Designing a nanobody against a peptidase A2 domain protein

The target is a peptidase A2 domain-containing protein from the bacterial family Halanaerobiaceae, possibly represented here by a single domain.

Target sequence: MTFKIQIKDNLPFVQMKVQYKDKEKMLKNVLVDTGSASSILKGELVREIGIKPEPEDILGSVRGVGGSEFVYIKRVDLLSIGDIIVDDFKIDVGEMDYGFDIDAIIGMDFLQKTGAIIDLHNCSISR

The site centres on a target loop running from Lys52 to Ile58, with a helix nearby and a largely hydrophobic strand surface made of Leu59, Phe70, Val71 and Tyr72. Every structure and binding effect described here comes from computation, not experiment.

Starting nanobody: QVQLVESGGGLVQPGRSLRLSCAASGYTFISAYMAWYRQAPGKQRELVASIFFGEPPDYADSVKGRFTISRDNGKNTVYLQMNSLKPEDTAVYYCNVGRDAYWGQGTQVTVSS

Here is the predicted structure of the unmutated complex.
Amino acid sequence: MTFKIQIKDNLPFVQMKVQYKDKEKMLKNVLVDTGSASSILKGELVREIGIKPEPEDILGSVRGVGGSEFVYIKRVDLLSIGDIIVDDFKIDVGEMDYGFDIDAIIGMDFLQKTGAIIDLHNCSISR
Amino acid sequence: QVQLVESGGGLVQPGRSLRLSCAASGYTFISAYMAWYRQAPGKQRELVASIFFGEPPDYADSVKGRFTISRDNGKNTVYLQMNSLKPEDTAVYYCNVGRDAYWGQGTQVTVSS
């Protein structure tokens, strides 16, 4: 199966489902970023499915175009872009206040683990 | 294994300051929750100050304005700056990380003339 990539401001975006315990949410503006080593969720958006800091969570920092930010690390039950699926996935959660509309970034950790194939000519992602 | 080591306690006169440190050994990451508790003789252990990711520091009413909790993620260390110390601050002070996950052995603070 192939799934559509939407080009927004010359960047590739997809929709992604995140599942945590008994709840799930569809993230609509997910940047596909082969230049990022790790994936990150916008904390504000995933709070409604119970993803929030817990006392035992580990803090980290990520460095992006706008500087570095602190994140907390969660293990989500499922991430999916169509039939491109990963279970029990360790992911960063941060504020992601970058001045434009991003719900998450999917980086090399997801892409390599799933074997995703990105076709920028046809604006599609598959595995 | 995680081992927490408190330092900076001692005997001081009222009105003086102390700075407590808690370093986690065998662990290179900082938990989202870090706190200082204290226990005076014959009393129950009480929360003094805490840091929780995404929230401002929280303090017991008895220490607000005098004590400051901070962390240095680069050194994997949490601090408690104790100013204007009073005799009622006398206690063993414990470092706590991850809430019920890890506790230090404690450092004695004694405030006496």

Residues are numbered sequentially along each chain, not by an antibody scheme. All substitutions are in the nanobody, and each design is compared with the baseline, the best design so far. At the start, the nanobody's CDR1 runs along target residues Pro55 to Leu59, held by backbone hydrogen bonds, while CDR2 covers the beginning of the target loop and the strand surface.

What does tyrosine in place of Ser31 do in CDR1? Predicted binding is weaker. The serine only grazes the target from Pro55 to Leu59, and the tyrosine design has no reliable docked position. The ring may be hard to accommodate in this version of CDR1.

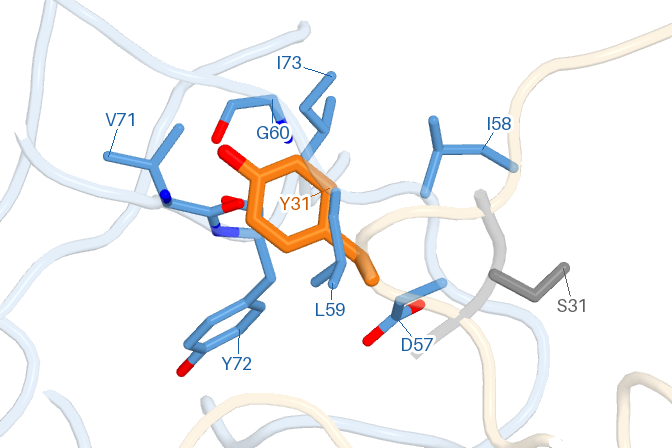
Tyrosine in place of Ser31, overlaid on the baseline pose near target Asp57, Ile58 and Leu59, with the old side chain gray, the new one orange and the target blue. Throughout, dashed lines are the polar contacts of just the one model drawn; the text counts only contacts that most of the models share.

What about leucine in place of Phe29, tryptophan in place of Phe53 and leucine in place of Gly98? The combination is predicted to diminish binding. In the baseline, Phe29 rests on target Ile58, Phe53 covers target Pro53 and the strand surface, and Gly98 in CDR3 skims target Pro55 and Glu56. No dependable complex emerges, and no substitution can be singled out.

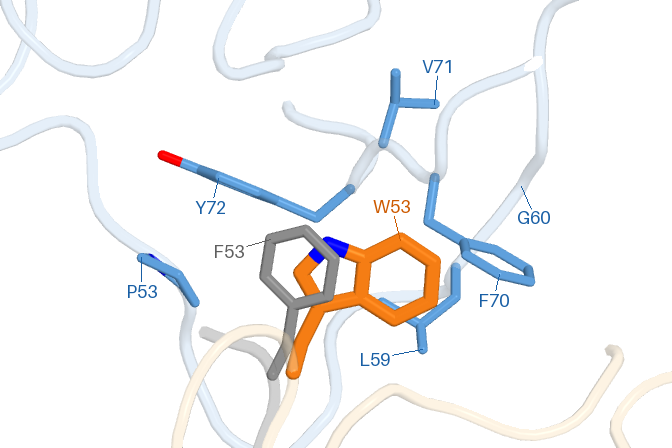
Tryptophan in place of Phe53, overlaid on the baseline pose near target Pro53, Leu59, Phe70 and Tyr72.

How does methionine in place of Tyr33 fare in CDR1? It is predicted to destabilize the complex. Tyr33 lies against target Pro55 and shares a backbone hydrogen bond with it. Methionine could make that bond too, so the now uncertain docking may reflect the missing ring, a good partner for proline.

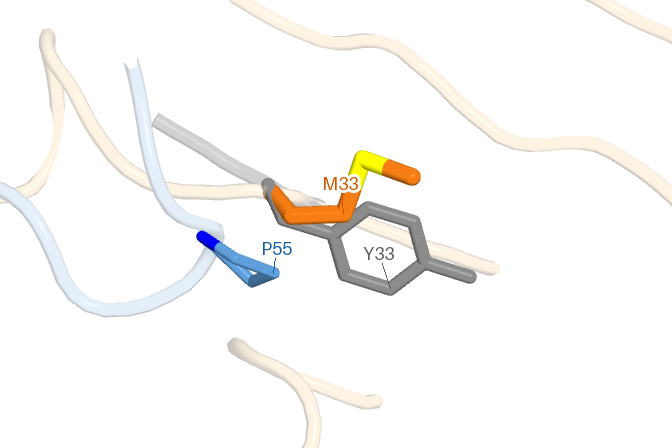
Methionine in place of Tyr33, overlaid on the baseline pose beside target Pro55.

What follows from valine in place of Ile30, isoleucine in place of Ala32 and tyrosine in place of Phe53? Predicted binding weakens. The nanobody's Ile30 and Ala32 form backbone hydrogen bonds with target Leu59 and Asp57, respectively, and the variant has no trustworthy placement. Branching at 32 could crowd that pairing, or the new hydroxyl at 53 could suit the hydrophobic surface poorly.

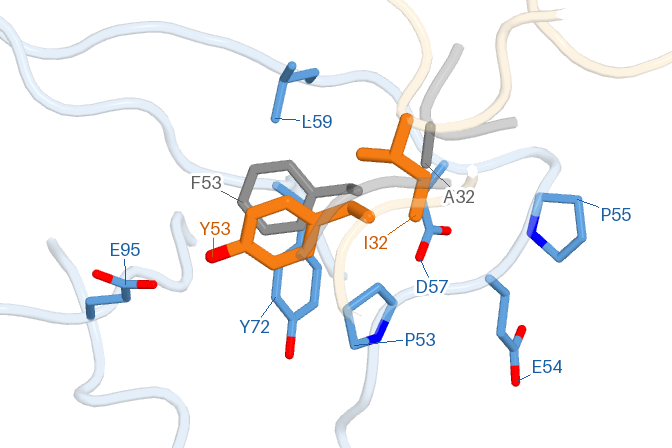
Isoleucine in place of Ala32 and tyrosine in place of Phe53, with target Pro53, Asp57, Leu59 and Tyr72.

What is the effect of tyrosine in place of Glu55 in CDR2? It is predicted to boost binding, and this design becomes the baseline. The glutamate has no lasting contact, whereas the tyrosine hydrogen-bonds to Arg47 in the target's helix and lies against both that arginine and target Pro53. These additions seem to outweigh the loss of the backbone bond between nanobody Tyr33 and target Pro55.

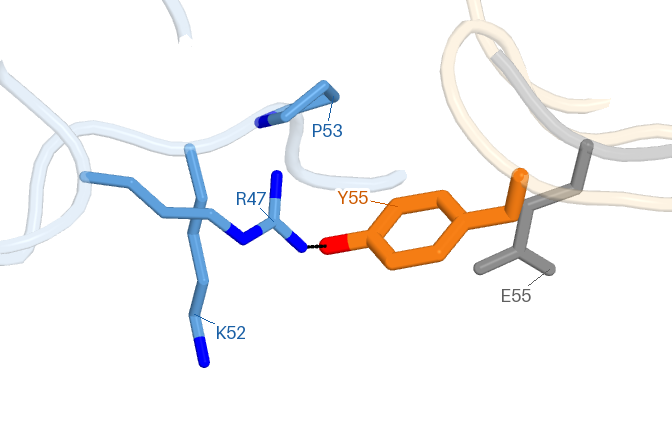
Tyrosine in place of Glu55, with target Arg47, Lys52 and Pro53.

How does this baseline respond to tyrosine in place of Ser31, tryptophan in place of Tyr33 and leucine in place of Phe52? Predicted binding is much weaker. Tyr33 sits on target Pro55 and Phe52 spans target Pro53 to Pro55, so both partners of that proline change while position 31 grows. The variant cannot be placed reliably, leaving the cause open.

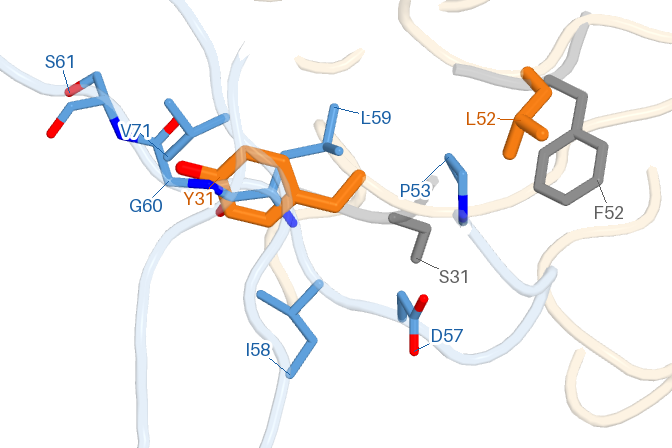
Leucine in place of Phe52 and tyrosine in place of Ser31, overlaid on the baseline pose near target Pro53, Asp57, Ile58 and Leu59.

And tyrosine in place of Ser31 alone? It is predicted to destabilize the complex greatly. The serine's light touch on target Asp57 and Leu59 gives way to uncertain docking. This substitution is thus sufficient for a large loss on this baseline.

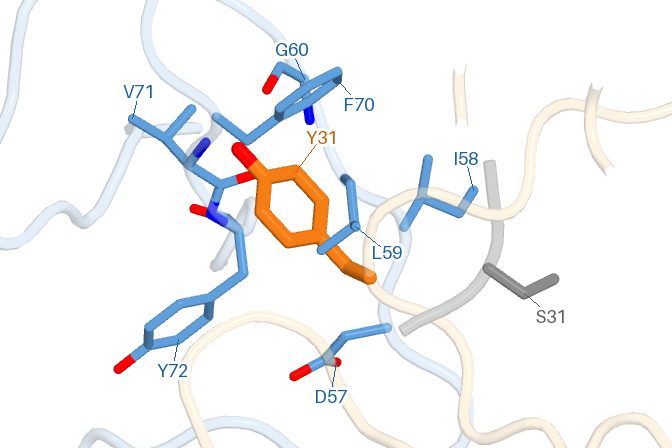
Tyrosine in place of Ser31, overlaid on the baseline pose near target Asp57, Leu59 and Val71.

What happens with glycine in place of Ile30? Predicted binding is far weaker. In this baseline, Ile30 leans on target Leu59 as well as bonding to its backbone. Glycine removes the side chain and adds flexibility, which in these surroundings may explain why no clear binding position is found.

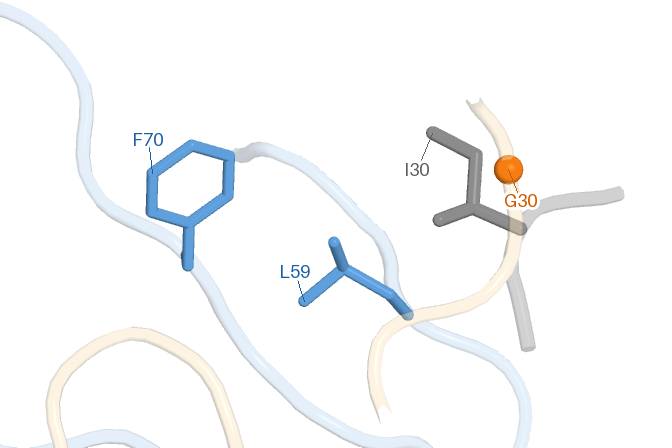
Glycine in place of Ile30, with target Leu59 and Phe70.

Consider leucine in place of Phe29, tryptophan in place of Phe52 and isoleucine in place of Phe53: what results? The set is predicted to diminish binding sharply. These phenylalanines cover target Ile58, Pro53 to Pro55, and the strand surface, respectively. All the replacements are hydrophobic, yet docking becomes unreliable, suggesting that shape matters somewhere among them.

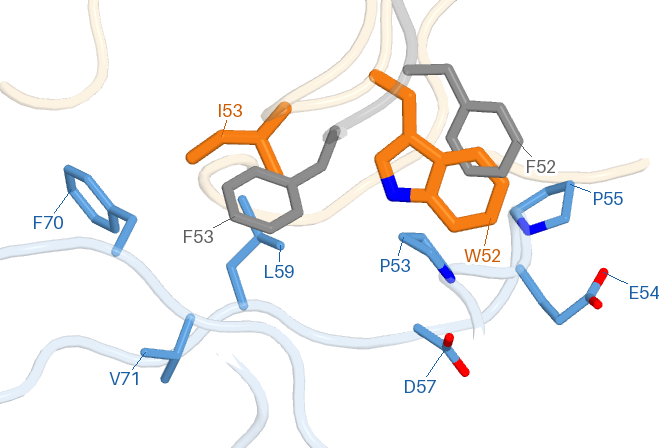
Tryptophan in place of Phe52 and isoleucine in place of Phe53, overlaid on the baseline pose near target Pro53, Pro55, Leu59 and Phe70.

What does threonine in place of Ser31 bring? It is predicted to destabilize the complex severely, leaving no dependable pose. Threonine adds only a methyl group, and serine's faint contacts with target Asp57 and Leu59 do not explain so large an effect.

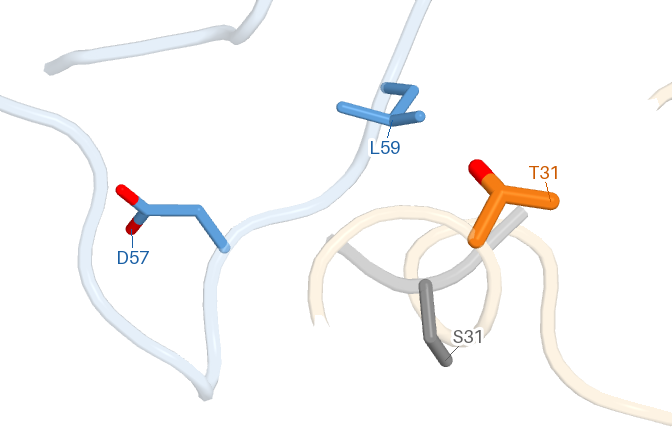
Threonine in place of Ser31, overlaid on the baseline pose near target Asp57 and Leu59.

How does histidine in place of Phe53 perform? Predicted binding is much weaker. The phenylalanine nestles against target Leu59, Phe70, Val71 and Tyr72, while the histidine design finds no convincing position. A smaller, more polar ring is probably a poor match for this surface.

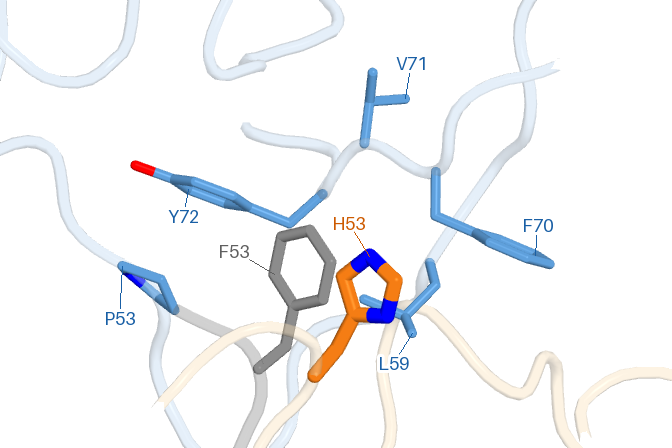
Histidine in place of Phe53, overlaid on the baseline pose near target Leu59, Phe70, Val71 and Tyr72.

What comes of serine in place of Phe29, glycine in place of Ile30 and leucine in place of Phe52? Together they are predicted to stabilize the complex, and all are carried forward. Ser29 merely brushes target Ile58 and Leu59. Gly30 gives up side-chain contact with target Leu59 but keeps the backbone bond, and Leu52 still covers target Pro53 to Pro55.

The contacts do not account for the gain, though a slimmer CDR1 may settle more easily against the target. Since Gly30 alone was strongly unfavorable, its effect evidently depends on one or both accompanying substitutions.

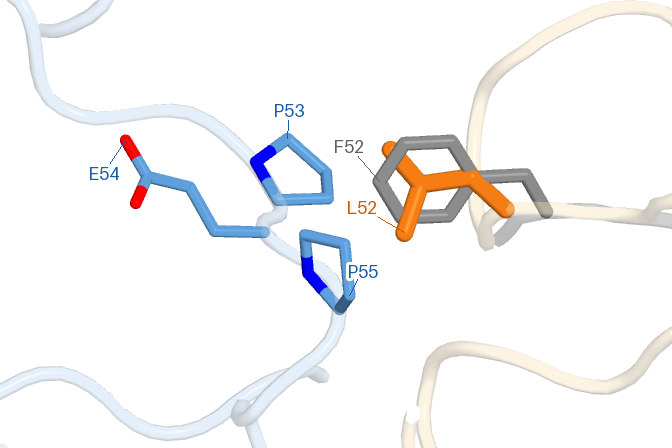
Leucine in place of Phe52, with target Pro53, Glu54 and Pro55.

What about phenylalanine in place of Ser29, isoleucine in place of Phe53 and lysine in place of Asp58? Predicted binding becomes far weaker, with no reliable docking. The design restores bulk in CDR1, removes the ring from the target's strand surface and reverses a CDR2 charge that has no steady target contact. Losing Phe53 is a plausible cause, but it is not isolated.

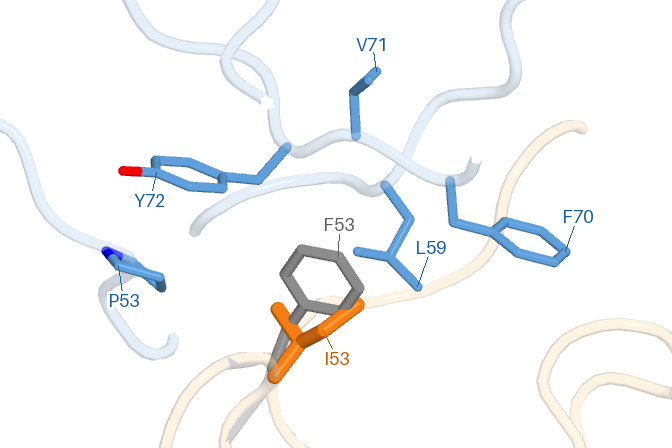
Isoleucine in place of Phe53, with target Leu59, Phe70, Val71 and Tyr72.

What does tyrosine in place of Ser31 do on the current baseline? Predicted binding is stronger, making this the new baseline. Where serine hardly reaches the target, tyrosine lies against its Glu56 and Ile58, and nanobody Tyr33 regains its backbone bond to target Pro55. The same substitution was unfavorable before Ser29, Gly30 and Leu52 arrived, so the smaller neighbors may give the ring room or let CDR1 adjust.

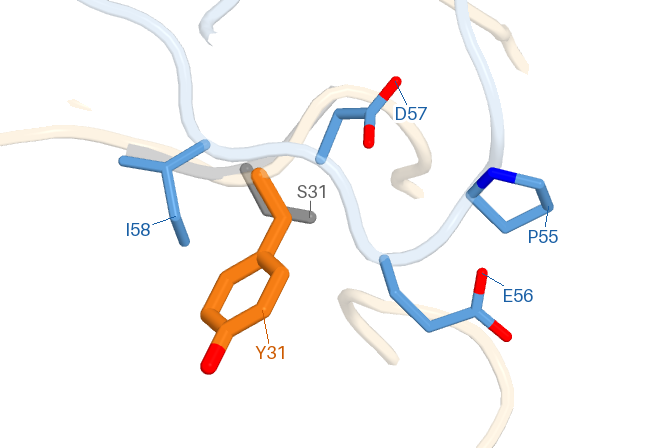
Tyrosine in place of Ser31, with target Pro55, Glu56, Asp57 and Ile58.

How do phenylalanine in place of Tyr27, tyrosine in place of Gly30 and isoleucine in place of Leu52 fare? They are predicted to diminish binding greatly. Position 27 has no steady contact either way. Tyr30 keeps the backbone bond and adds packing on target Leu59, while Ile52 retains target Pro53 and trades Glu54 for Pro55.

Elsewhere, nanobody Tyr31 loses target Glu56, Tyr33 loses its bond to target Pro55, and framework Asn73 loses target Leu59. Bulk at 30 may displace its neighbors, although the other substitutions could contribute.

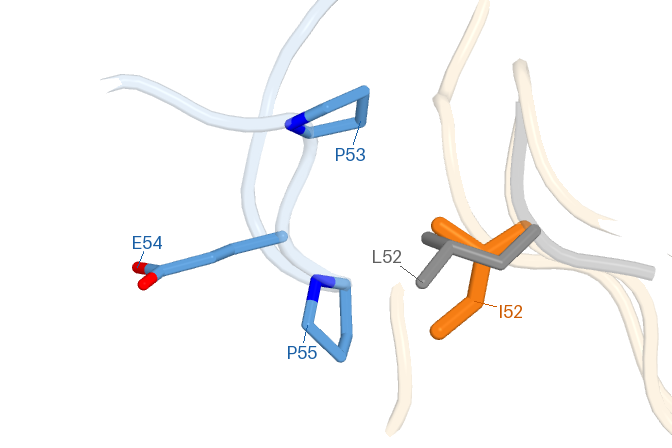
Isoleucine in place of Leu52, with target Pro53, Glu54 and Pro55.

What is the result of serine in place of Phe53? It is predicted to destabilize the complex greatly. Packing across target Leu59, Phe70, Val71 and Tyr72 shrinks to a glancing touch on target Pro53 and Leu59, and nanobody Asn73 also comes away from that leucine. Serine appears too small and polar to cover this surface.

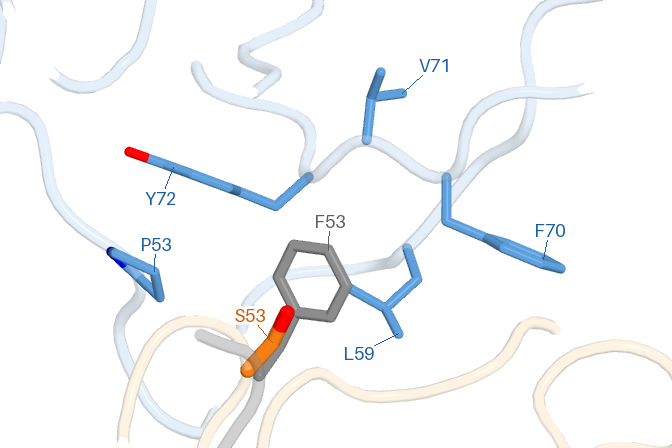
Serine in place of Phe53, with target Pro53, Leu59, Phe70, Val71 and Tyr72.

What does alanine in place of Tyr55 change? Predicted binding is about the same, and the baseline keeps its tyrosine. Alanine loses both the hydrogen bond to target Arg47 and the packing on target Pro53. Those contacts seem dispensable here, perhaps because the remodelled CDR1 holds the nanobody well enough.

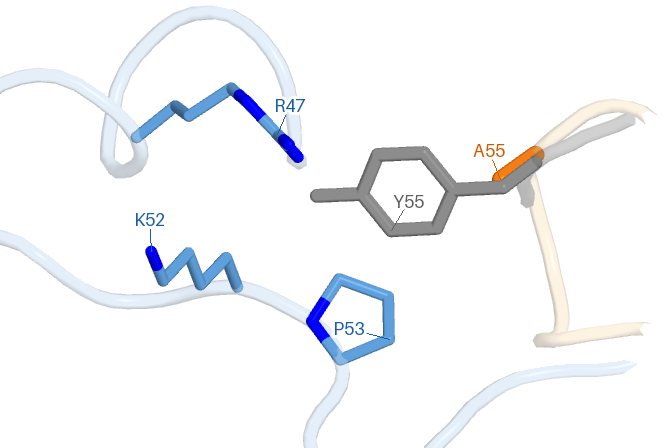
Alanine in place of Tyr55, with target Arg47, Lys52 and Pro53.

And phenylalanine in place of Ala32? Predicted binding is far weaker. The alanine sits against target Asp57 and bonds to its backbone, while the phenylalanine design has no credible docked position. A large ring probably cannot fit where the two backbones run so close.

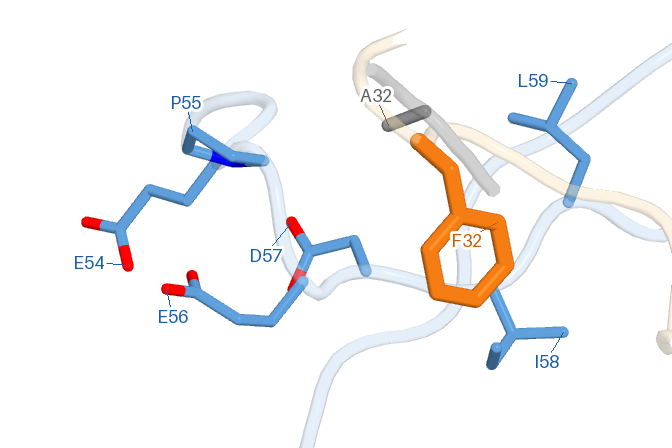
Phenylalanine in place of Ala32, overlaid on the baseline pose near target Pro55, Glu56 and Asp57.

The best design overall carries Ser29, Gly30, Tyr31, Leu52 and Tyr55. Its predicted binding is far stronger than at the start, and its interface is modelled with confidence.

Final nanobody: QVQLVESGGGLVQPGRSLRLSCAASGYTSGYAYMAWYRQAPGKQRELVASILFGYPPDYADSVKGRFTISRDNGKNTVYLQMNSLKPEDTAVYYCNVGRDAYWGQGTQVTVSS

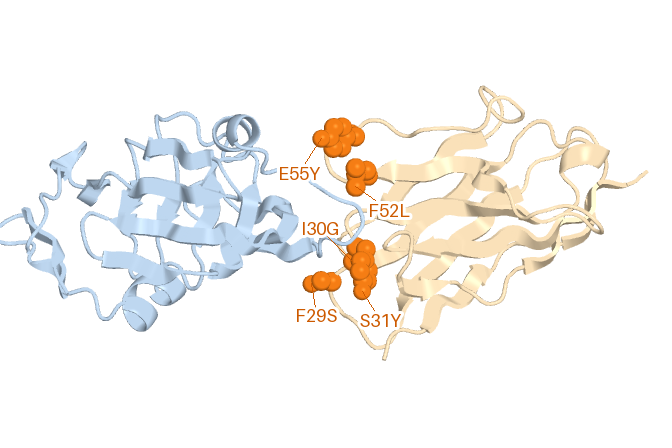
The whole final complex, with the target pale blue, the nanobody pale orange and the side chains that differ from the start as orange spheres.

The predictions favor a CDR1 that pairs backbone to backbone with the target: Gly30 with target Leu59, Ala32 with target Asp57, and Tyr33 with target Pro55. They favor a small side chain at 32 and tyrosine over methionine at 33. Tyrosine at 31, covering target Glu56 and Ile58, is favored only in the design that also has Ser29, Gly30 and Leu52, so these are best treated as a set.

In CDR2, the predictions favor phenylalanine at 53 on the target's hydrophobic strand surface, with leucine at 52 against target Pro53 and Glu54. Tyr55 reaches target Arg47, but alanine does about as well in the final setting. Framework Asn73 on target Leu59 and Phe70, and CDR3 Arg99 on target Pro55, complete the modelled interface. The predictions argue against small or polar replacements at 53, bulk at 32, and introducing Gly30 or Tyr31 alone into the original CDR1.